Researcher: A tryptophan on a loop of the bacterial transcriptional regulator WhiB marks the site for this nanobody, along with nearby aromatic and acidic side chains.

The target is: MDWRHQASCREEDPELFFPIGNTGPALLQIEEAKAVCRRCPVMEHCLQWALESGQNDGVWGGLSEDERRSLKRRAARNRSRSAA

The starting nanobody is: QVQLQESGGGLVQPGGSLRLSCSASGSTSSINKMGWYRQALGKQRELVANIRSNGRTKYIDSVKGRFTISRDNAKNMVYLQMNSLKPEDTAVYFCNAEKYRGAFTFPEDNYWGQGTQVTVSS

Predicted structure:
Amino acid sequence: MDWRHQASCREEDPELFFPIGNTGPALLQIEEAKAVCRRCPVMEHCLQWALESGQNDGVWGGLSEDERRSLKRRAARNRSRSAA
Amino acid sequence: QVQLQESGGGLVQPGGSLRLSCSASGSTSSINKMGWYRQALGKQRELVANIRSNGRTKYIDSVKGRFTISRDNAKNMVYLQMNSLKPEDTAVYFCNAEKYRGAFTFPEDNYWGQGTQVTVSS
């Protein structure tokens, strides 16, 4: 079953999830998009998929693109420490 | 259900310019992202640039500062202005259009043109 068919964001304007920039209006748009994700039954699956598939742009699984980039950098740092 | 027609390809000298155009027809409401990909001989198709209906753009590093993507939503057109062309830009350039449902696009919502050849050679 394709889990994307259960996503709450399908009922929203697609552009909500792809804000331009990272200033005041874009921050408000990001919070609105996150609110849609928080009521989505597949939010956690969506986030894992976005991280694994390299979705660099947009709000996915309740996290902004900047937040996902930070998670990837933290994970890479932890792997470097573990690979001694 | 969406048909894409490219134009503007051709032969140009290094340092020259070309402007690619692509028109979309058919069921064109809700086309959220349009863009250009290219495929050089013996290589895989790669993104060049895309633009969303809200104006958000993305370029690969090798074309930043030289290529500009733009879009006319009312006419369902996308354009690629290519300046300072180099031999490595030689490829078939394909127009792409995608409809989105929320944050996702599905295979049946992804459309491609037939391609236009761009050749940069002295």
């Amino acid at each position: 079953m394709d889990w994307r068919h259960q996503a709450s964001c399908r009922e929203e304007d697609p552009e909500l999830f792809f804000p331009i920039g990272n200033t005041g209006p874009a921050l408000l748009q990001i919070e609105e998009a996150k609110a849609v994700c928080r009521r989505c039954p597949v939010m956690e699956h969506c986030l894992q998929w976005a991280l694994e598939s390299g979705q660099n742009d947009g709000v996915w699984g309740g996290l902004s693109e900047d937040e996902r980039r930070s998670l990837k950098r933290r994970a890479a740092r932890n792997r470097s420490r573990s690979a001694a | 259900q969406v048909q894409l027609q490219e134009s503007g390809g051709g032969l140009v000298q290094p340092g020259g310019s070309l402007r690619l155009s692509c028109s979309a027809s058919g069921s064109t409401s809700s086309i959220n992202k349009m863009g250009w990909y290219r495929q050089a001989l013996g290589k895989q198709r790669e993104l060049v640039a895309n633009i969303r209906s809200n104006g958000r753009t993305k370029y690969i590093d090798s074309v930043k500062g030289r290529f500009t993507i733009s879009r006319d939503n009312a006419k369902n057109m996308v354009y690629l202005q290519m300046n300072s062309l180099k031999p490595e830009d030689t490829a078939v350039y394909f127009c792409n259009a995608e409809k989105y449902r929320g944050a996702f696009t599905f295979p049946e919502d992804n459309y491609w043109g037939q391609g236009t050849q761009v050749t940069v050679s002295s």

How do they meet?

Modeller: The binder's CDR3 lies against target Trp60, Trp3, Phe17 and Phe18, while CDR1 and CDR2 meet target Glu15, and CDR2 also reaches Asp57 and Glu65. Numbering runs sequentially along each chain, without an antibody scheme. All structures and effects on binding described here are computed predictions, not laboratory measurements.

Researcher: What does Phe106→Glu do in the binder's CDR3?

Modeller: Phe106 rests against target Arg4 and His5. Replacing it is predicted to be helpful, so this variant becomes the reference, the design on which further mutations are made and judged. Glu106 gives up that packing and sits near a like charge, target Asp2, so the contacts do not explain the gain.

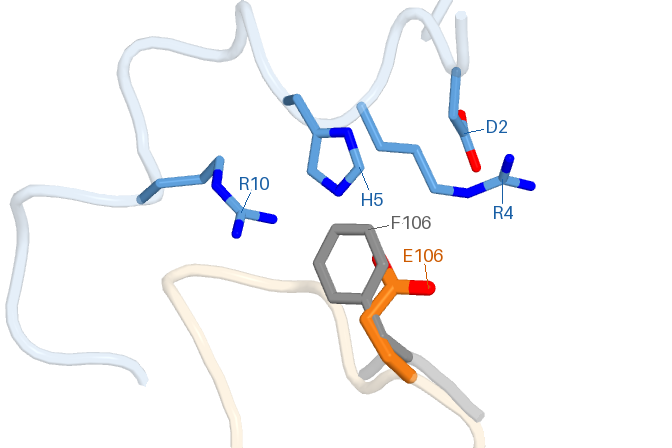
Binder Phe106→Glu, with the old side chain in gray, the new one in orange, and target Asp2, Arg4, His5 and Arg10 in blue. These views use one predicted model apiece and draw its polar contacts as dashes; the description keeps to bonds found in a majority of the models.

Researcher: With Glu106 in place, what about Lys58→Glu in CDR2?

Modeller: Lys58 forms a salt bridge with target Asp57. The mutation is predicted to diminish binding greatly and is dropped. Glu58 puts a negative charge beside that aspartate, and binder Arg52 also loses its salt bridge to target Glu15. Turning attraction into repulsion probably unsettles the loop, despite new hydrogen bonds from binder Ser53 and Asn54 to Glu15.

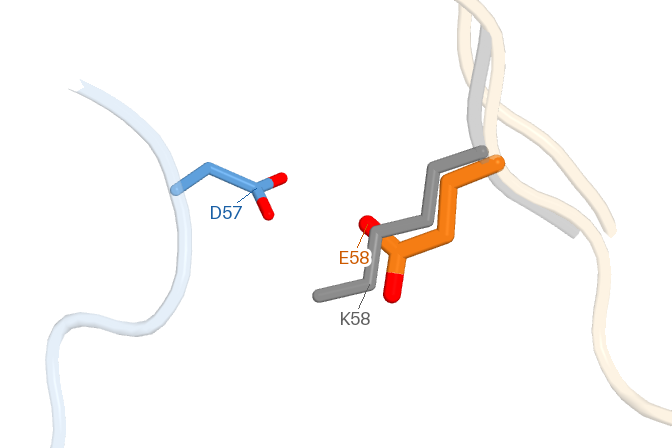
Binder Lys58→Glu beside target Asp57.

Researcher: How does Gly102→Ile fare in CDR3?

Modeller: Gly102 only brushes target Cys9, Arg10, Glu12, Pro14, Phe17 and Phe18. Isoleucine is predicted to be very harmful, so glycine stays. The variant has no reliable binding arrangement from which to read contacts. Plausibly the loop passes too close to the target to fit a branched side chain, or needs a backbone shape that glycine allows.

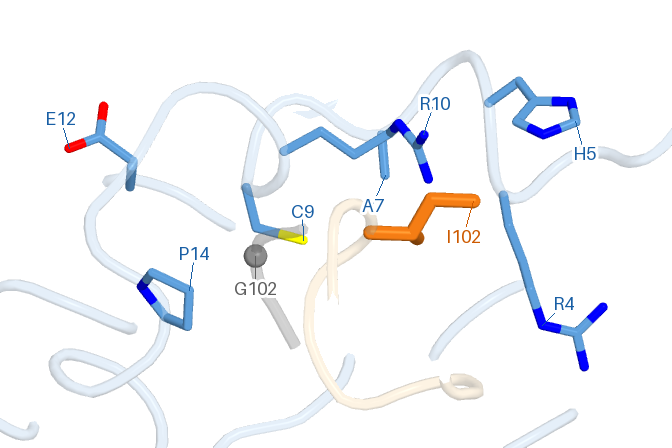
Binder Gly102→Ile, overlaid on the reference pose, with target residues including Cys9, Arg10, Glu12 and Pro14.

Researcher: And its neighbour, Ala103→Val?

Modeller: Ala103 nestles against target Phe17, Phe18 and Trp60. Valine is predicted to boost binding, and it joins Glu106 in the new reference. It touches the same aromatic residues, although binder Phe104 loses contact with target Trp49. The extra methyl groups likely fill this hydrophobic hollow more completely.

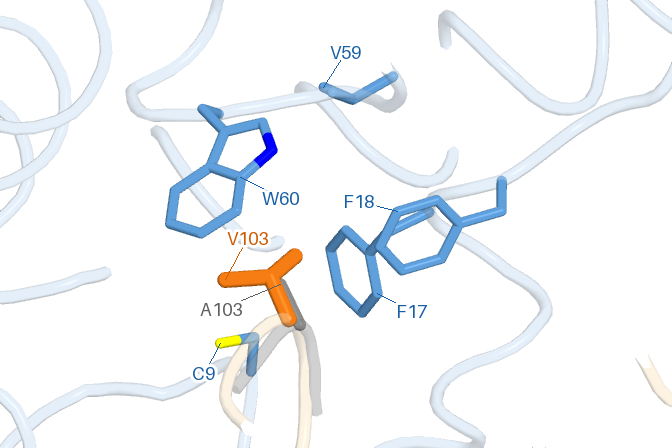
Binder Ala103→Val among target Cys9, Phe17, Phe18, Val59 and Trp60.

Researcher: What happens with Arg101→Tyr in the same loop?

Modeller: Arg101 lies against target Arg10, even though both are positive. The swap is predicted to be harmless but no improvement, and the reference keeps arginine. Tyr101 also leans on Arg10, without the like charge. That suggests the repulsion costs little, and either large side chain can supply the packing.

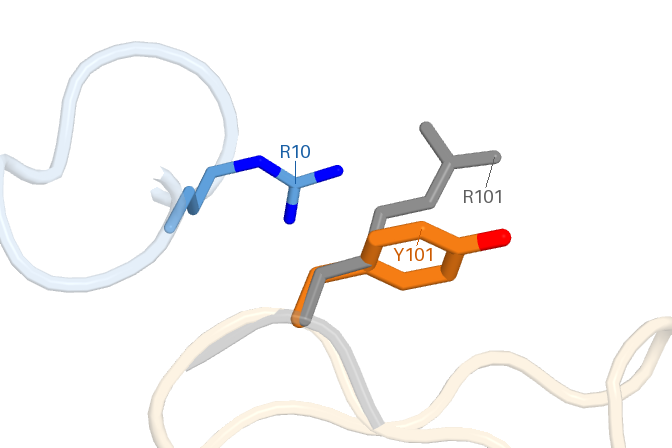
Binder Arg101→Tyr next to target Arg10.

Researcher: What about Phe104→Glu, also in CDR3?

Modeller: The Phe104 ring sits among target Trp3, Arg4, Cys9 and Trp60. Glutamate is predicted to diminish binding sharply and is not kept. No dependable pose emerges. Although target Arg4 offers a positive charge, the pocket is largely nonpolar, so losing the ring and burying a carboxylate is probably costly.

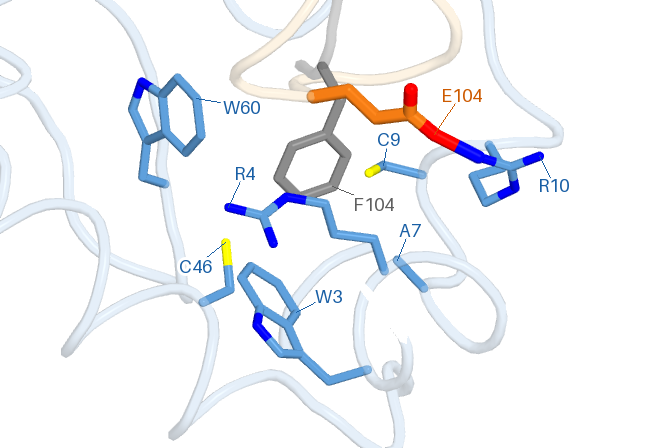
Binder Phe104→Glu with target residues including Trp3, Arg4, Cys9 and Trp60.

Researcher: Back in CDR2, what does Ser53→Leu do?

Modeller: Ser53 just grazes target Glu15. The prediction is neutral, so serine remains. Leu53 rests against Glu15, while binder Asn54 trades its packing on that glutamate for a backbone hydrogen bond to it. These small changes may cancel, and a charged partner offers leucine little hydrophobic surface.

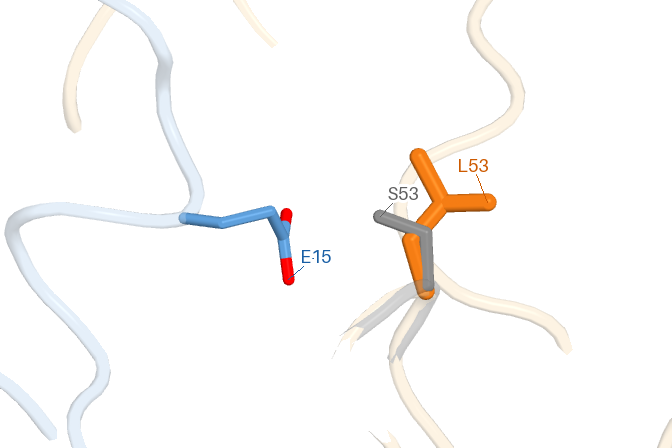
Binder Ser53→Leu beside target Glu15.

Researcher: And Asn54→Arg, one position along?

Modeller: Asn54 touches target Glu15 and Ile20 and hydrogen-bonds to the backbone of Phe18. Arginine is predicted to leave binding about the same, and the reference stands. Arg54 still touches Glu15 and forms a salt bridge with target Asp13, but gives up the backbone bond and the Ile20 contact. It looks like an even trade.

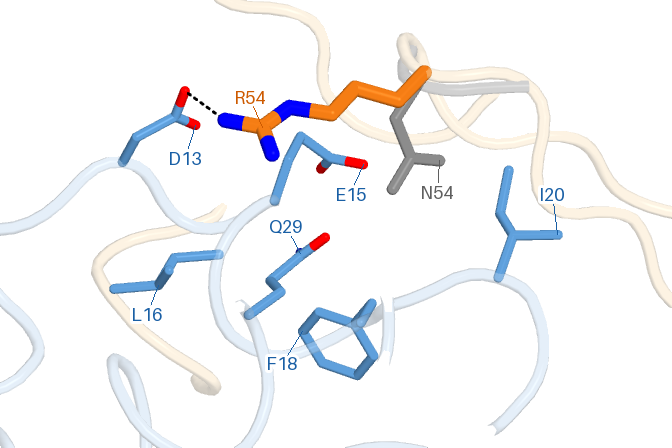
Binder Asn54→Arg with target residues including Asp13, Glu15, Phe18 and Ile20.

Researcher: How does Phe104→Pro turn out?

Modeller: This replaces the ring that meets target Trp3, Arg4, Cys9 and Trp60. It is predicted to be severely harmful, and phenylalanine stays. The variant cannot be placed on the target with confidence. Proline is nonpolar, but it probably reaches too little of the pocket, and its restricted backbone may distort CDR3.

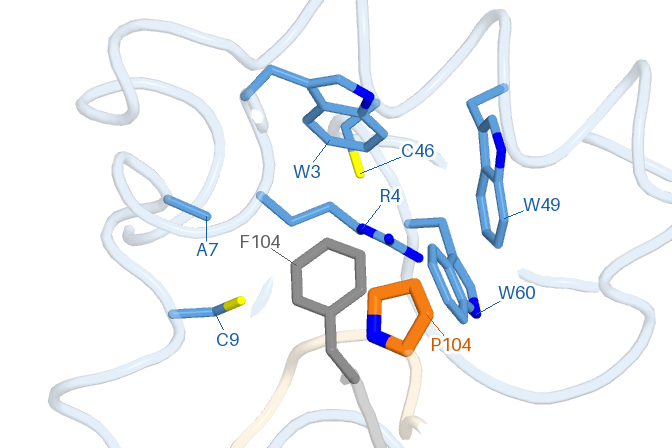
Binder Phe104→Pro, overlaid on the reference pose, with target residues including Trp3, Arg4, Trp49 and Trp60.

Researcher: What does Phe104→Asp give?

Modeller: The starting point is again the phenyl ring against target Trp3, Arg4, Cys9 and Trp60. Predicted binding diminishes steeply, so the variant is set aside. It too lacks a trustworthy pose. Aspartate is short and charged, and would presumably shed water without gaining the ring's packing in return.

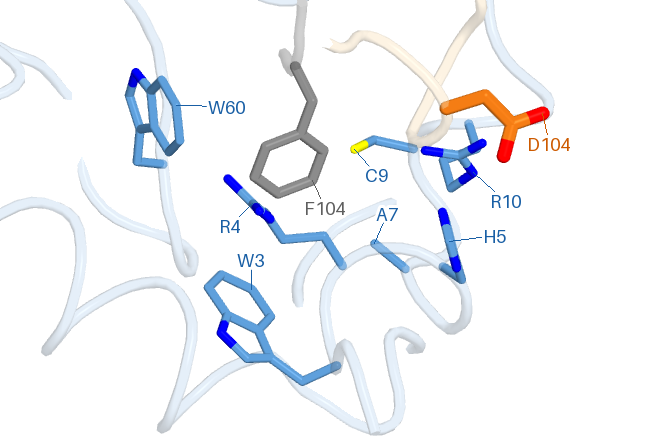
Binder Phe104→Asp, overlaid on the reference pose, with target residues including Trp3, Arg4, Cys9 and Trp60.

Researcher: What about Glu108→Asp, further along CDR3?

Modeller: Glu108 has no lasting contact with the target. Shortening it is predicted to be harmless, with no benefit, and glutamate is retained. Asp108 makes no stable contact either. Keeping the same charge away from the interface probably leaves the target facing much the same surface.

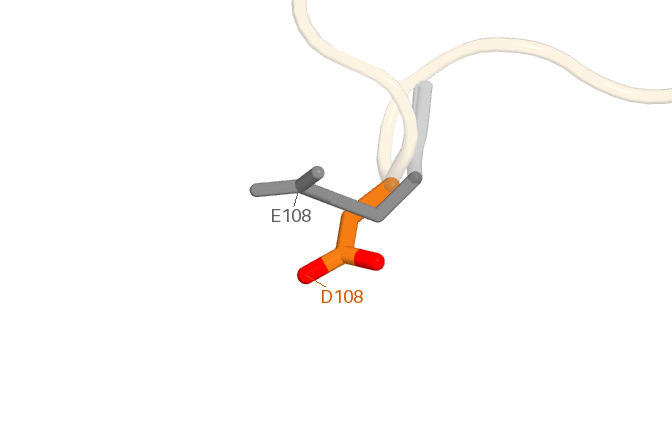
Binder Glu108→Asp, with no target residue near enough to be drawn.

Researcher: In CDR1, what is the effect of Asn32→Arg?

Modeller: Asn32 lies against target Pro14 and hydrogen-bonds to Glu15. Arginine is predicted to be very harmful and is not adopted. It keeps the Pro14 contact but loses the hydrogen bond and forms no salt bridge in its place. Binder Tyr100 also comes off target Phe18, while binder Ser53 picks up a bond to Glu15. Arginine may simply be too long to present its charge where the small amide fits.

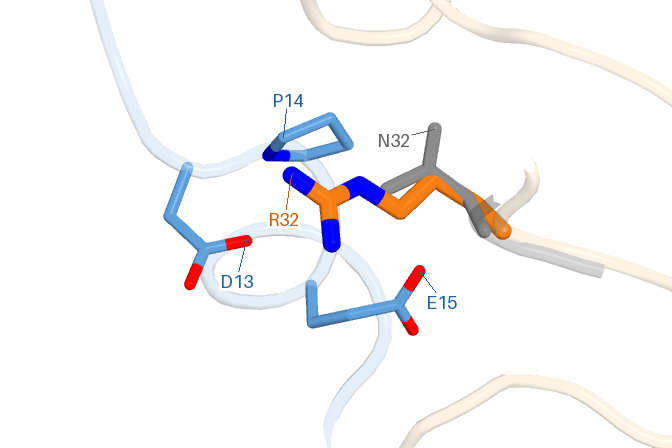
Binder Asn32→Arg near target Asp13, Pro14 and Glu15.

Researcher: How about Val103→Ser in CDR3?

Modeller: Val103 fits against target Phe17, Phe18 and Trp60. Serine is predicted to diminish binding greatly, so valine is kept. Ser103 hydrogen-bonds to the backbone of target Val59 and still touches Phe18 and Trp60, but loses Phe17. Binder Phe104 regains target Trp49. With valine ahead of both alanine and serine, the likely lesson is that nonpolar bulk is worth more here than a hydrogen bond.

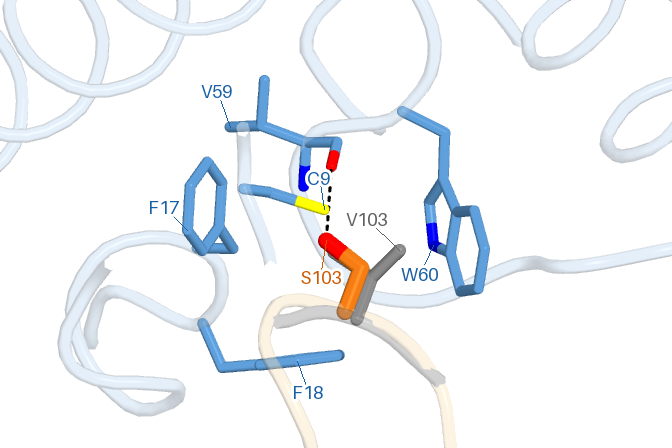
Binder Val103→Ser among target Cys9, Phe17, Phe18, Val59 and Trp60.

Researcher: What does Asn32→Phe do?

Modeller: It replaces the amide that touches target Pro14 and bonds to Glu15. The predicted effect is strongly harmful, and asparagine stays. Phe32 contacts target Pro14, Glu15 and Phe18, but cannot make the hydrogen bond. CDR2 contacts shift too: binder Ser53 and Asn54 gain bonds to Glu15, Arg52 stops packing against it, and Asn54 loses target Ile20 and the Phe18 backbone. As with arginine, a bulky residue seems to sacrifice a well-placed bond and disturb its neighbours.

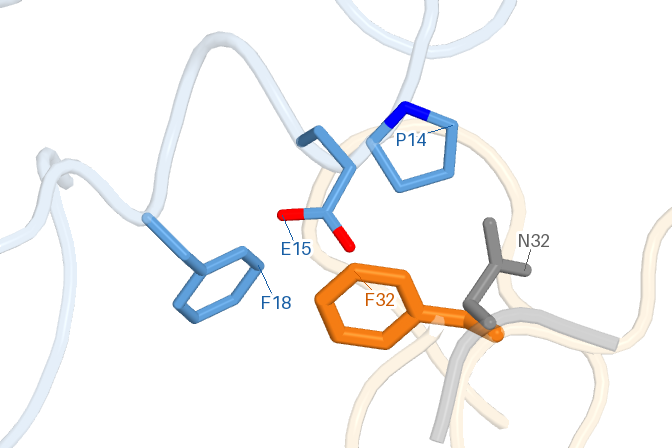
Binder Asn32→Phe beside target Pro14, Glu15 and Phe18.

Researcher: And Phe104→His?

Modeller: Phenylalanine there spans target Trp3, Arg4, Cys9 and Trp60. Histidine is predicted to be harmful, though less so than the other replacements at this position, and the reference is unchanged. His104 holds on to Trp3, Arg4 and Trp60 but loses Cys9, while binder Glu106 gains a salt bridge with target Arg10. A flat ring apparently preserves much of the fit, but a smaller, more polar one fills the pocket less well.

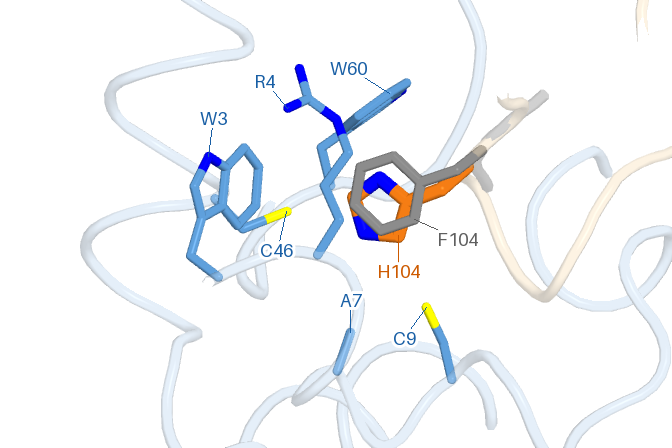
Binder Phe104→His with target residues including Trp3, Arg4, Cys9 and Trp60.

Researcher: What happens with Arg101→Gly?

Modeller: Arg101 rests against the similarly charged target Arg10. Removing the side chain is predicted to diminish binding drastically, so arginine remains. No convincing pose is found. Since tyrosine is tolerated, the lost charge is unlikely to be the cause. More probably the position needs bulk against Arg10, or a glycine next to binder Gly102 makes the loop too flexible.

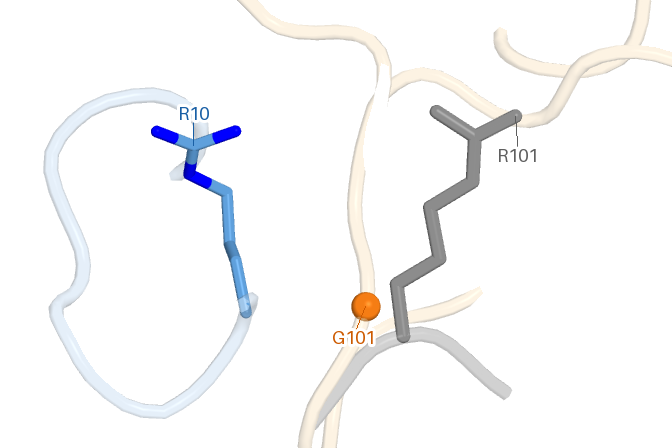
Binder Arg101→Gly next to target Arg10.

Researcher: Which design comes out best overall?

Modeller: The one carrying Phe106→Glu and Ala103→Val. It is predicted to bind far better than the starting nanobody, with a confidently modelled interface.

Its sequence is: QVQLQESGGGLVQPGGSLRLSCSASGSTSSINKMGWYRQALGKQRELVANIRSNGRTKYIDSVKGRFTISRDNAKNMVYLQMNSLKPEDTAVYFCNAEKYRGVFTEPEDNYWGQGTQVTVSS

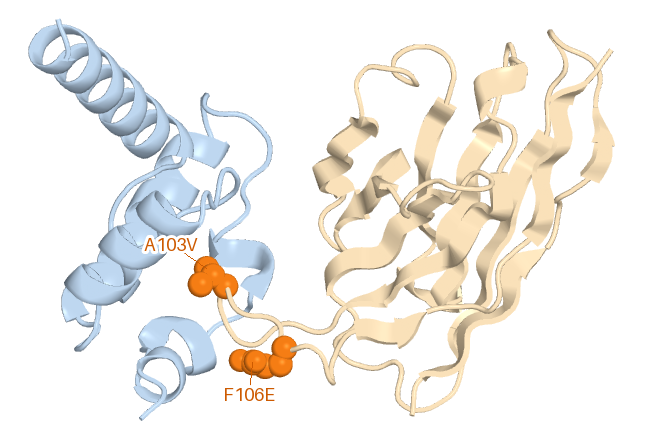
The whole final complex, with the target in pale blue, the binder in pale orange, and the changed binder side chains Val103 and Glu106 as orange spheres.

Researcher: So what does this target want from a binder?

Modeller: The predictions favor a hydrophobic CDR3 tip, with Phe104 against target Trp3, Arg4, Cys9 and Trp60, and Val103 against target Phe17, Phe18 and Trp60. Leading into it, they favor glycine at binder position 102 and a large side chain, arginine or tyrosine, at 101. Binder Tyr100 covers target Pro14 and Phe18, though no variant tests it. Glutamate is preferred to phenylalanine at binder position 106, for unclear reasons.

On the acidic side of the site, they favor well-placed polar and positive partners: binder Asn32 for target Glu15, and binder Lys58 for target Asp57. Binder Arg52 pairs with target Glu15, and binder Arg56 with target Asp57 and Glu65, though neither arginine is varied. Binder positions 53, 54 and 108 tolerate the replacements tried.

The changes to avoid in the binder, on these predictions, are bulk at 32 or 102, a negative charge at 58, glycine at 101, a small polar residue at 103, and loss of the phenyl ring at 104, especially to an acid or proline.